# Designing a nanobody against ferrous iron transport protein A

The surface covered on bacterial ferrous iron transport protein A comprised an exposed β-strand, a largely hydrophobic helical patch and a glycine-rich loop. The binder was a nanobody (VHH). All structures and binding effects described here were predicted by computer, not measured.

Target: MSRYRYFPLISAPPERKLRIVEVLGGHGLRKRLFDLGFHKGDEIILDARGLLRGPILVRSVSSDTVVAIGRGIAQKIMVEIISDEE

Starting nanobody: QVQLVESGGGSVQAGGSLRLSCAASGSISSLIAMGWFRQAPGKEREGVAALVVITGYRYYANSVKGRFTVSLDNAKNTVYLQMNSLKPEDTALYYCAAATGLVVNLGSAGSYAYWGQGTQVTVSA

Computed backbone of the complex, before any changes:
């Protein structure tokens, strides 16, 4: 089994700090996510309460922002797990 | 294609309660979220509370957590905002909004395509 350095948001462990590494897809998707506050390098948490069905829920680490994201789009947002140790 | 009609605004003294209603009609099967926003004179419109229609997930701005409750009556396609322990700073024009996009920042007005006319809430000291 290969290990991925980063993986789609839809597959991320919930309630862990994640960093947005890359957004796959065209300019339109990137622009919409950027306008909604989703930038490369942003720190987010996948909310466990939205995992069963419907859009997934993502919380900002630094604010009270919560975004509902369609599952197909969540497959195009690549993230990495952030260690809490510094 | 989606029409939103708010009701329930009014005047109360601080510490009082009000319940706002927002009835949705039209092409409502595609709605992802419904939310409440407010705008006081001279201020930007701000998110108050929102609900993800399919899952029932409830979002609240920090300023209203513990005091306000959003809920949905699916049979009536009506979202409610129960506002308790009201403060003078809650005075604003309250709007119902609805989102159909696949990416919705629940507290951001820019994610919502449909808006009601607004209902006034006034809280006296």

Numbering ran sequentially along each chain, without an antibody scheme. In the binder's CDR3, L102, V104 and L106 formed backbone hydrogen bonds with target G70, A68 and V66, while binder V103 nestled among target L33, L36, I69 and I73. CDR2 lay against target R49, G54, P55, L57 and V66. Each mutant was built from and compared with the current lead, initially this starting design.

## 1. T55R and V104L

With T55R in CDR2 and V104L in CDR3, computed binding went down sharply. Binder T55 had grazed target R53 and G54, and binder V104 had paired with the backbone of target A68. The mutant could not be placed reliably, so neither edit could be singled out.

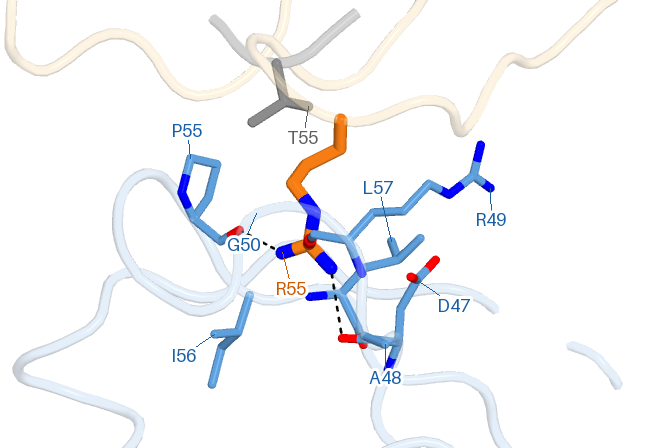
T55R near target D47, R49 and P55, with the old side chain gray, the new one orange and target residues blue. Dashes in these pictures mark polar contacts in a single prediction; a bond that most other predictions lack is treated as absent in the text.

## 2. L106V

The CDR3 edit L106V was computed to be unfavorable. Valine kept leucine's backbone bond and packing with target V66, but binder Y59 lost touch with that residue as CDR2 gained contacts with target P55 and L57. A shorter, β-branched side chain may have changed how the loops settled.

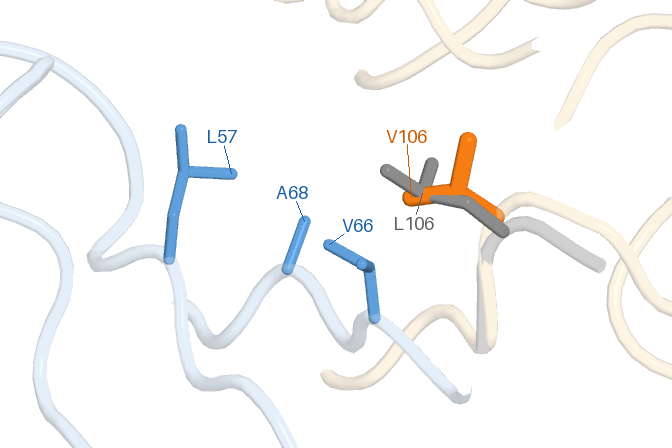
L106V beside target L57, V66 and A68.

## 3. Y59G and L106Y

Combining Y59G in CDR2 with L106Y made the modelled interaction much weaker. Both original side chains had rested on target V66, and no dependable complex emerged. Removing one ring while adding another nearby plausibly spoiled that shared packing.

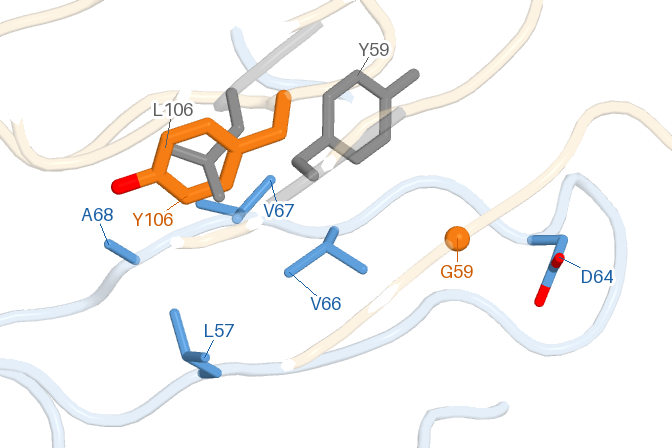
Y59G and L106Y around target D64, V66 and A68.

## 4. N105E and G107E

Computed binding fell steeply after N105E and G107E in CDR3. Binder N105 had touched target V67 and hydrogen-bonded to the backbone of target L36, while binder G107 had no lasting contact. The mutant's placement was uncertain. Glutamate cannot normally donate a hydrogen bond as asparagine does, and added charge may have suited this nonpolar area poorly.

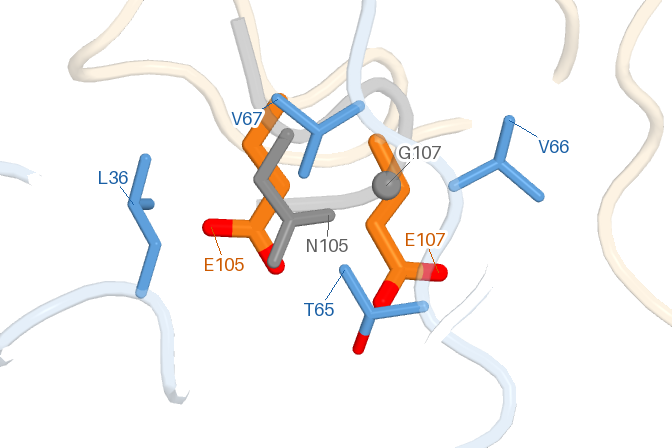
N105E and G107E near target L36, T65 and V67.

## 5. V52W and V103M

V52W in CDR2 and V103M in CDR3 were computed to be highly unfavorable together. Binder V52 had leaned on target P55, and binder V103 had occupied the hydrophobic patch. Crowding was a possible cause, though there was no trustworthy structure to confirm it.

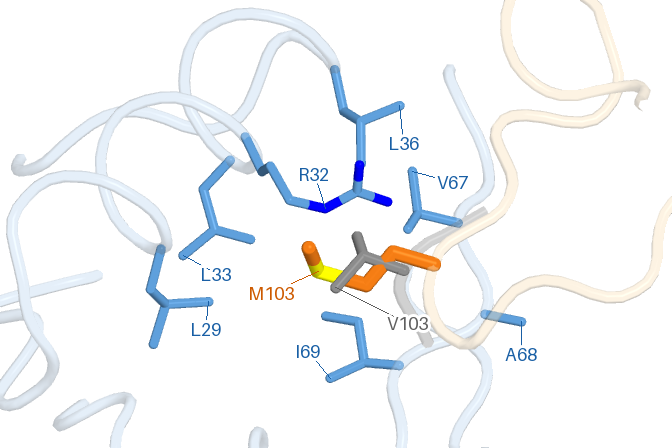
V103M among target L33, L36 and I69.

## 6. V52I and L106I

The modelled interaction got weaker with V52I and L106I. The isoleucines preserved the respective contacts with target P55 and V66, yet binder Y59 again parted from target V66. The resemblance to L106V suggested that β-branching fitted binder position 106 poorly.

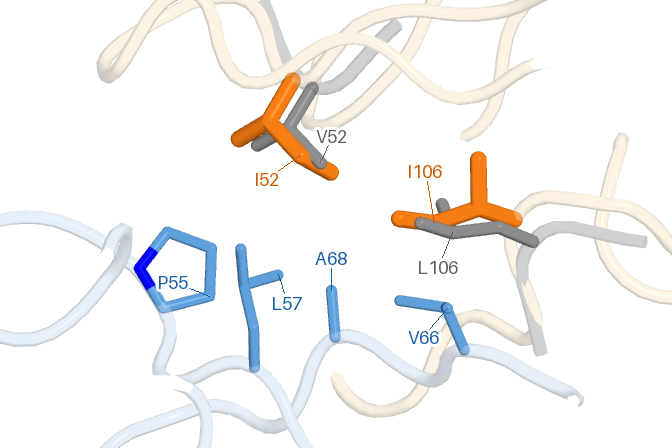
V52I and L106I with target P55, L57 and V66.

## 7. V103T, V104L and G107V

The CDR3 edits V103T, V104L and G107V sent computed binding far down. No convincing binding geometry remained. Threonine resembles valine in shape but would bring a hydroxyl toward target L33, L36 and I69, a possible cost that could not be separated from the other edits.

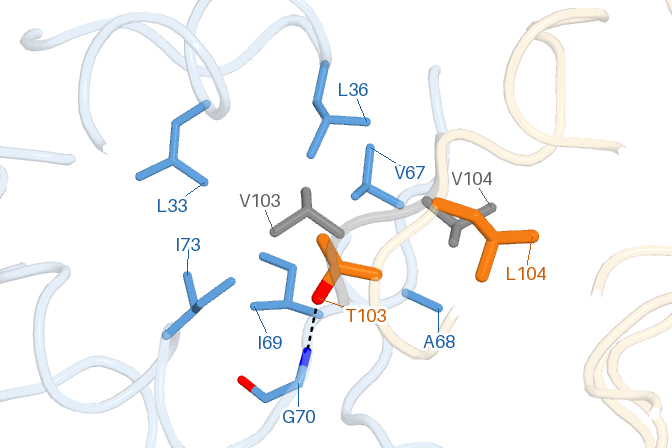
V103T and V104L near target L36, A68 and I69.

## 8. L102Q

With L102Q in CDR3, computed binding went up, and this mutant became the current lead. Like leucine, glutamine bonded through its backbone to target G70 and lay against target I73. The unchanged contacts did not explain the gain, although a polar side chain might better suit a partly exposed position.

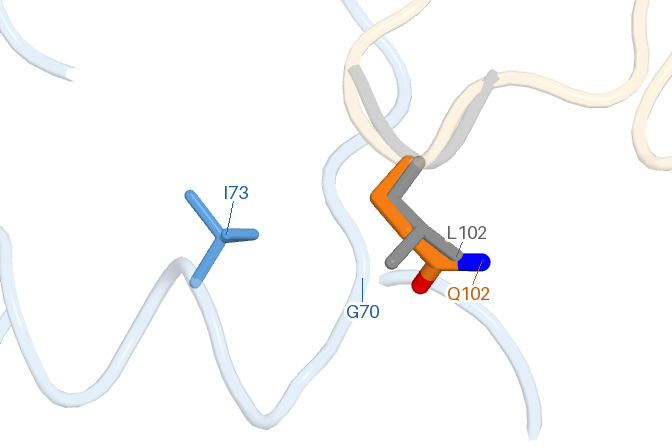
L102Q beside target G70 and I73.

## 9. V103W, V104W and L106Y

Together, V103W, V104W and L106Y greatly weakened the modelled interaction. The original aliphatic residues had filled the target's hydrophobic patch and paired with its strand at A68 and V66. The mutant found no reliable fit, perhaps because bulky rings kept the backbones apart.

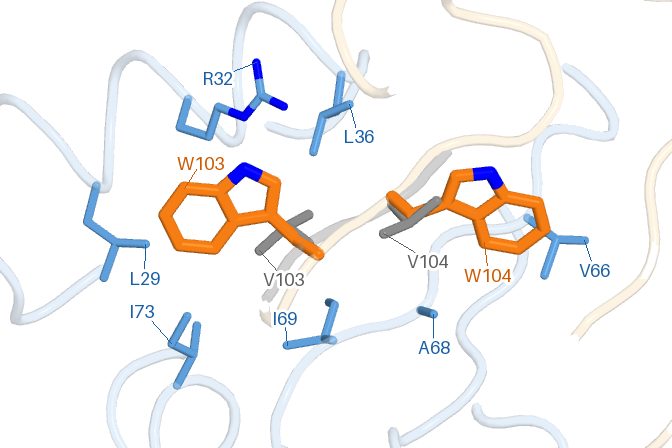
V103W and V104W near target L36, A68 and I69.

## 10. I54E, G101D and V103L

I54E in CDR2, with G101D and V103L in CDR3, was computed to be favorable, and all three were carried forward. Where glycine had made no steady contact, binder D101 formed a salt bridge with target R32. Binder L103 retained target L33, L36 and I69 while exchanging I73 for R32. Binder E54 stayed on target G54 but stopped packing against target R53. Charge pairing and leucine's longer reach were plausible contributors, though neither was isolated.

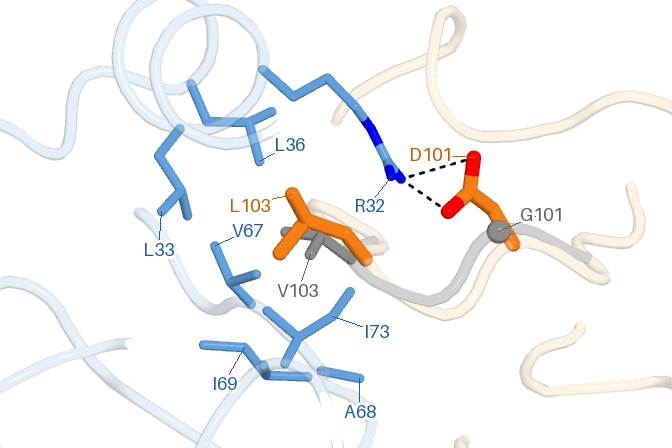
G101D and V103L with target R32, L33, L36 and I69.

## 11. I32F and R58T

Computed binding was essentially unchanged by I32F in CDR1 and R58T in CDR2, so neither was kept. Isoleucine had only brushed target P55, whereas phenylalanine covered target P55, A68, I69 and G70. Binder position 58 made no steady contact either way, and binder L106 moved its packing from target V66 to A68. Additional contact thus did not guarantee stronger predicted binding.

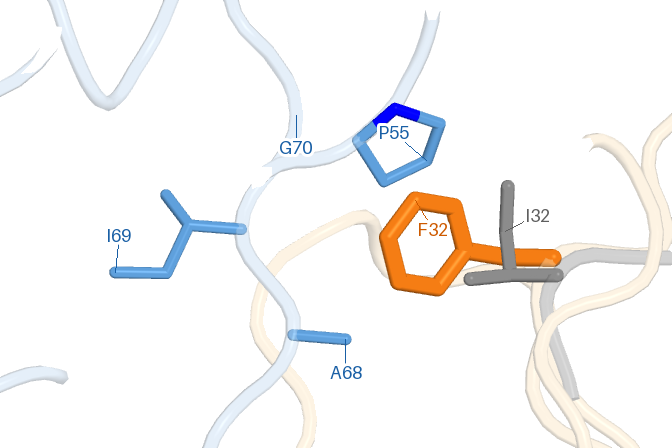
I32F beside target P55, A68, I69 and G70.

## 12. I32V, E54T and Y57M

The mutant carrying I32V, E54T and Y57M had a weaker modelled interaction. Binder V32 settled on target P55, but binder T54 only skimmed target G54. In CDR2, M57 kept target L57 and reached D47 while giving up tyrosine's contacts with target R49 and V66. Thinner CDR2 packing may have been responsible.

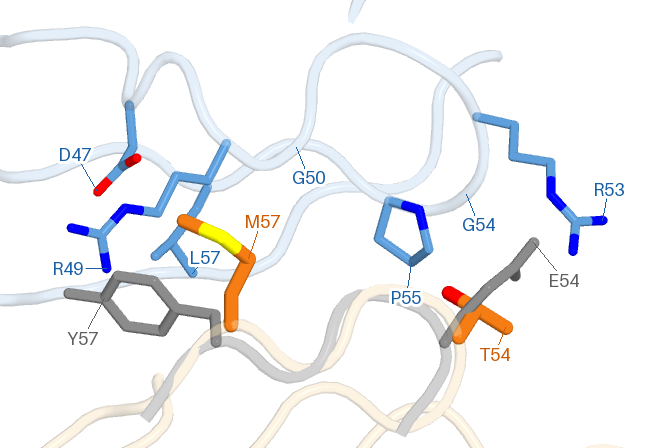
E54T and Y57M near target D47, R49, G54 and L57.

## 13. Y57H and L103K

Y57H and L103K drove computed binding down sharply. The nanobody shifted: its K103 left target R32, L33 and I69 for T65 and V67, keeping only L36, and its H57 abandoned tyrosine's partners to hydrogen-bond with target R59. The cost of burying lysine's charge could have prompted the move, although histidine may also have contributed.

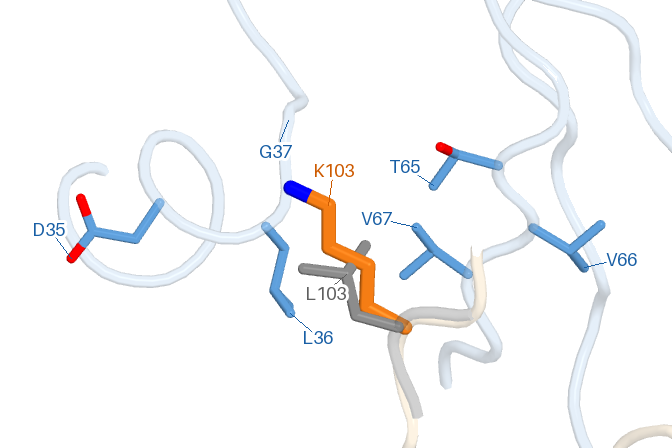
L103K near target L36, T65 and V67, with the old binder overlaid on the new pose.

## 14. V52N, E54W and Y57W

The CDR2 set V52N, E54W and Y57W was computed to be strongly unfavorable. The replaced residues had covered target R49, G54, P55, L57 and V66, and no credible arrangement was found without them. Two tryptophans may have been too bulky for this surface.

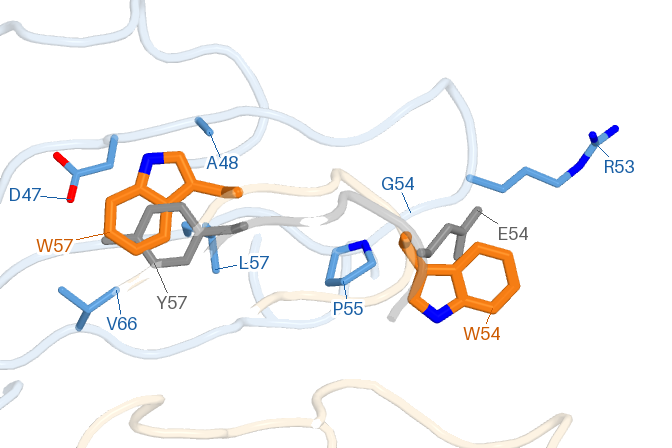
E54W and Y57W near target G54, P55, L57 and V66.

## 15. D101Y, V104I and N105S

After D101Y, V104I and N105S, computed binding went down. Binder Y101 touched target R32 but could not form the salt bridge. Binder I104 kept the backbone bond to target A68, while binder S105 only grazed target V67, where asparagine had packed. The result was consistent with a useful charge pair, without proving it.

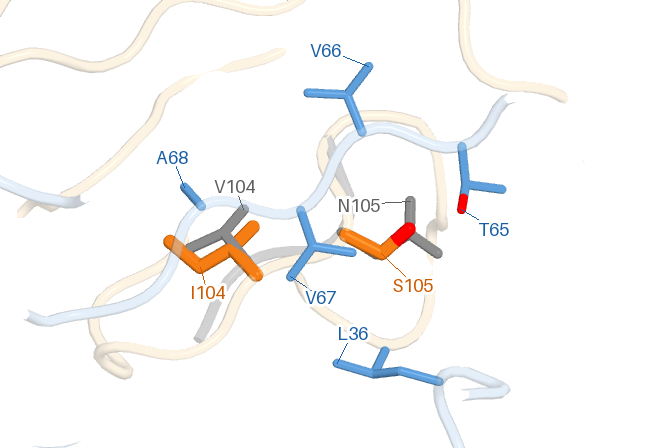
V104I and N105S along target V66, V67 and A68.

## 16. T55N and Y59F

The modelled interaction got stronger with T55N and Y59F, and both joined the current lead. Threonine had merely brushed the target loop, whereas binder N55 hydrogen-bonded to the backbone of target G50, R53 and P55. Binder F59 kept tyrosine's packing on target V66. Asparagine's amide, which both donates and accepts hydrogen bonds, offered a plausible explanation, but the edits were not tested separately.

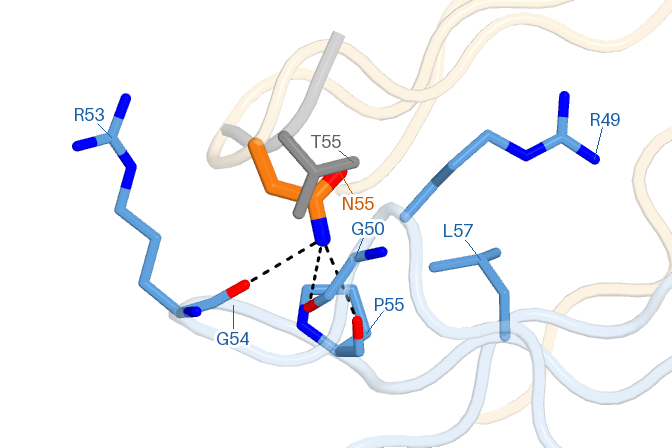
T55N beside target G50, R53 and P55.

## 17. N55D, Y57H and L106I

Introducing N55D, Y57H and L106I lowered computed binding greatly. Binder D55 lost the loop hydrogen bonds, probably because aspartate lacks the amide donor. Binder H57 retained only target L57, and binder I106 moved its packing from target V66 to A68. Binder F59 also left target V66, and the binder's framework residue N62 lost a hydrogen bond to target D64.

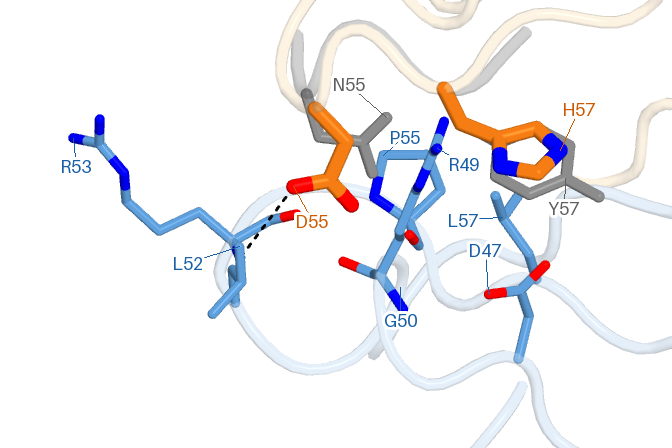
N55D and Y57H near target R49, G50, P55 and L57.

## 18. Y57L and N105A

The pair Y57L and N105A was computed to be unfavorable. Leucine still met target R49 and L57 but, unlike tyrosine, missed target V66. Binder position 105 made only glancing contact before and after. Binder L106 also stopped packing on target V66, and binder N62 lost its bond to target D64, suggesting a wider loosening.

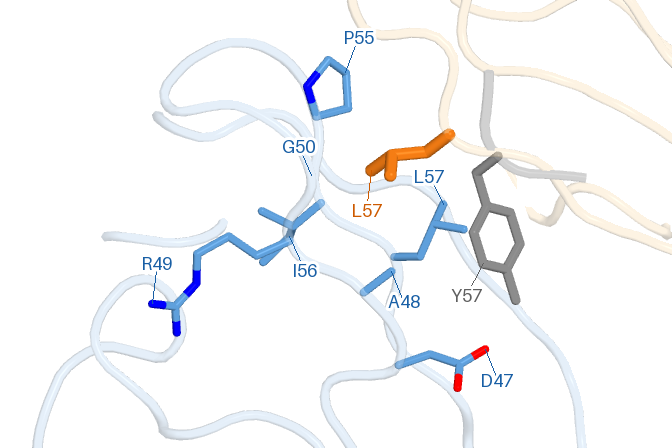
Y57L beside target R49, P55 and L57.

## The final design

Mutant 16 was the best overall, carrying I54E, T55N, Y59F, G101D, L102Q and V103L. Its computed binding was far stronger than that of the starting nanobody, and its interface was predicted with confidence.

Final nanobody: QVQLVESGGGSVQAGGSLRLSCAASGSISSLIAMGWFRQAPGKEREGVAALVVENGYRFYANSVKGRFTVSLDNAKNTVYLQMNSLKPEDTALYYCAAATDQLVNLGSAGSYAYWGQGTQVTVSA

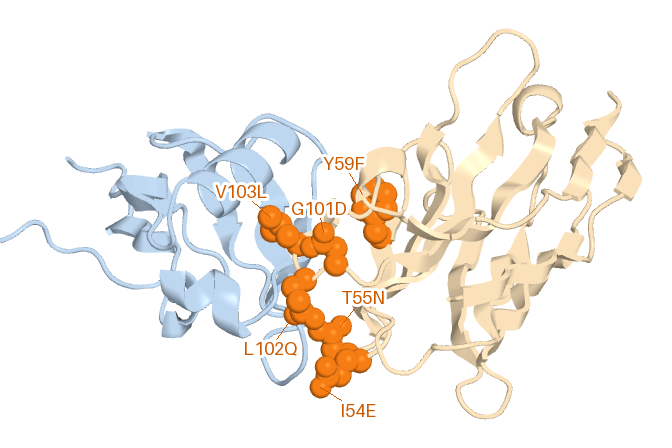
The final complex, with the target pale blue, the binder pale orange and side chains changed from the start as orange spheres.

## What this target wanted from a binder

The predictions favored a CDR3 whose backbone at positions 102, 104 and 106 paired with target G70, A68 and V66, with glutamine, valine and leucine as the respective side chains. They also favored a moderately sized aliphatic residue at binder position 103, against target L33, L36 and I69, and aspartate at binder position 101, facing target R32.

In CDR2, the preferred pattern was a compact V52 on target P55, an amide at position 55 for the target loop's backbone, Y57 spanning target R49, L57 and V66, and an aromatic ring at position 59 on target V66. Of the retained edits, only L102Q was tested alone, so the case for the others rested on combinations.

Predicted binding suffered in mutants with β-branching at binder position 106, large aromatics along the strand-pairing segment, polar or charged residues at 103, charge at 55, or any tested replacement of Y57. Most of these edits also came in groups, which made them patterns to avoid more than individually established faults.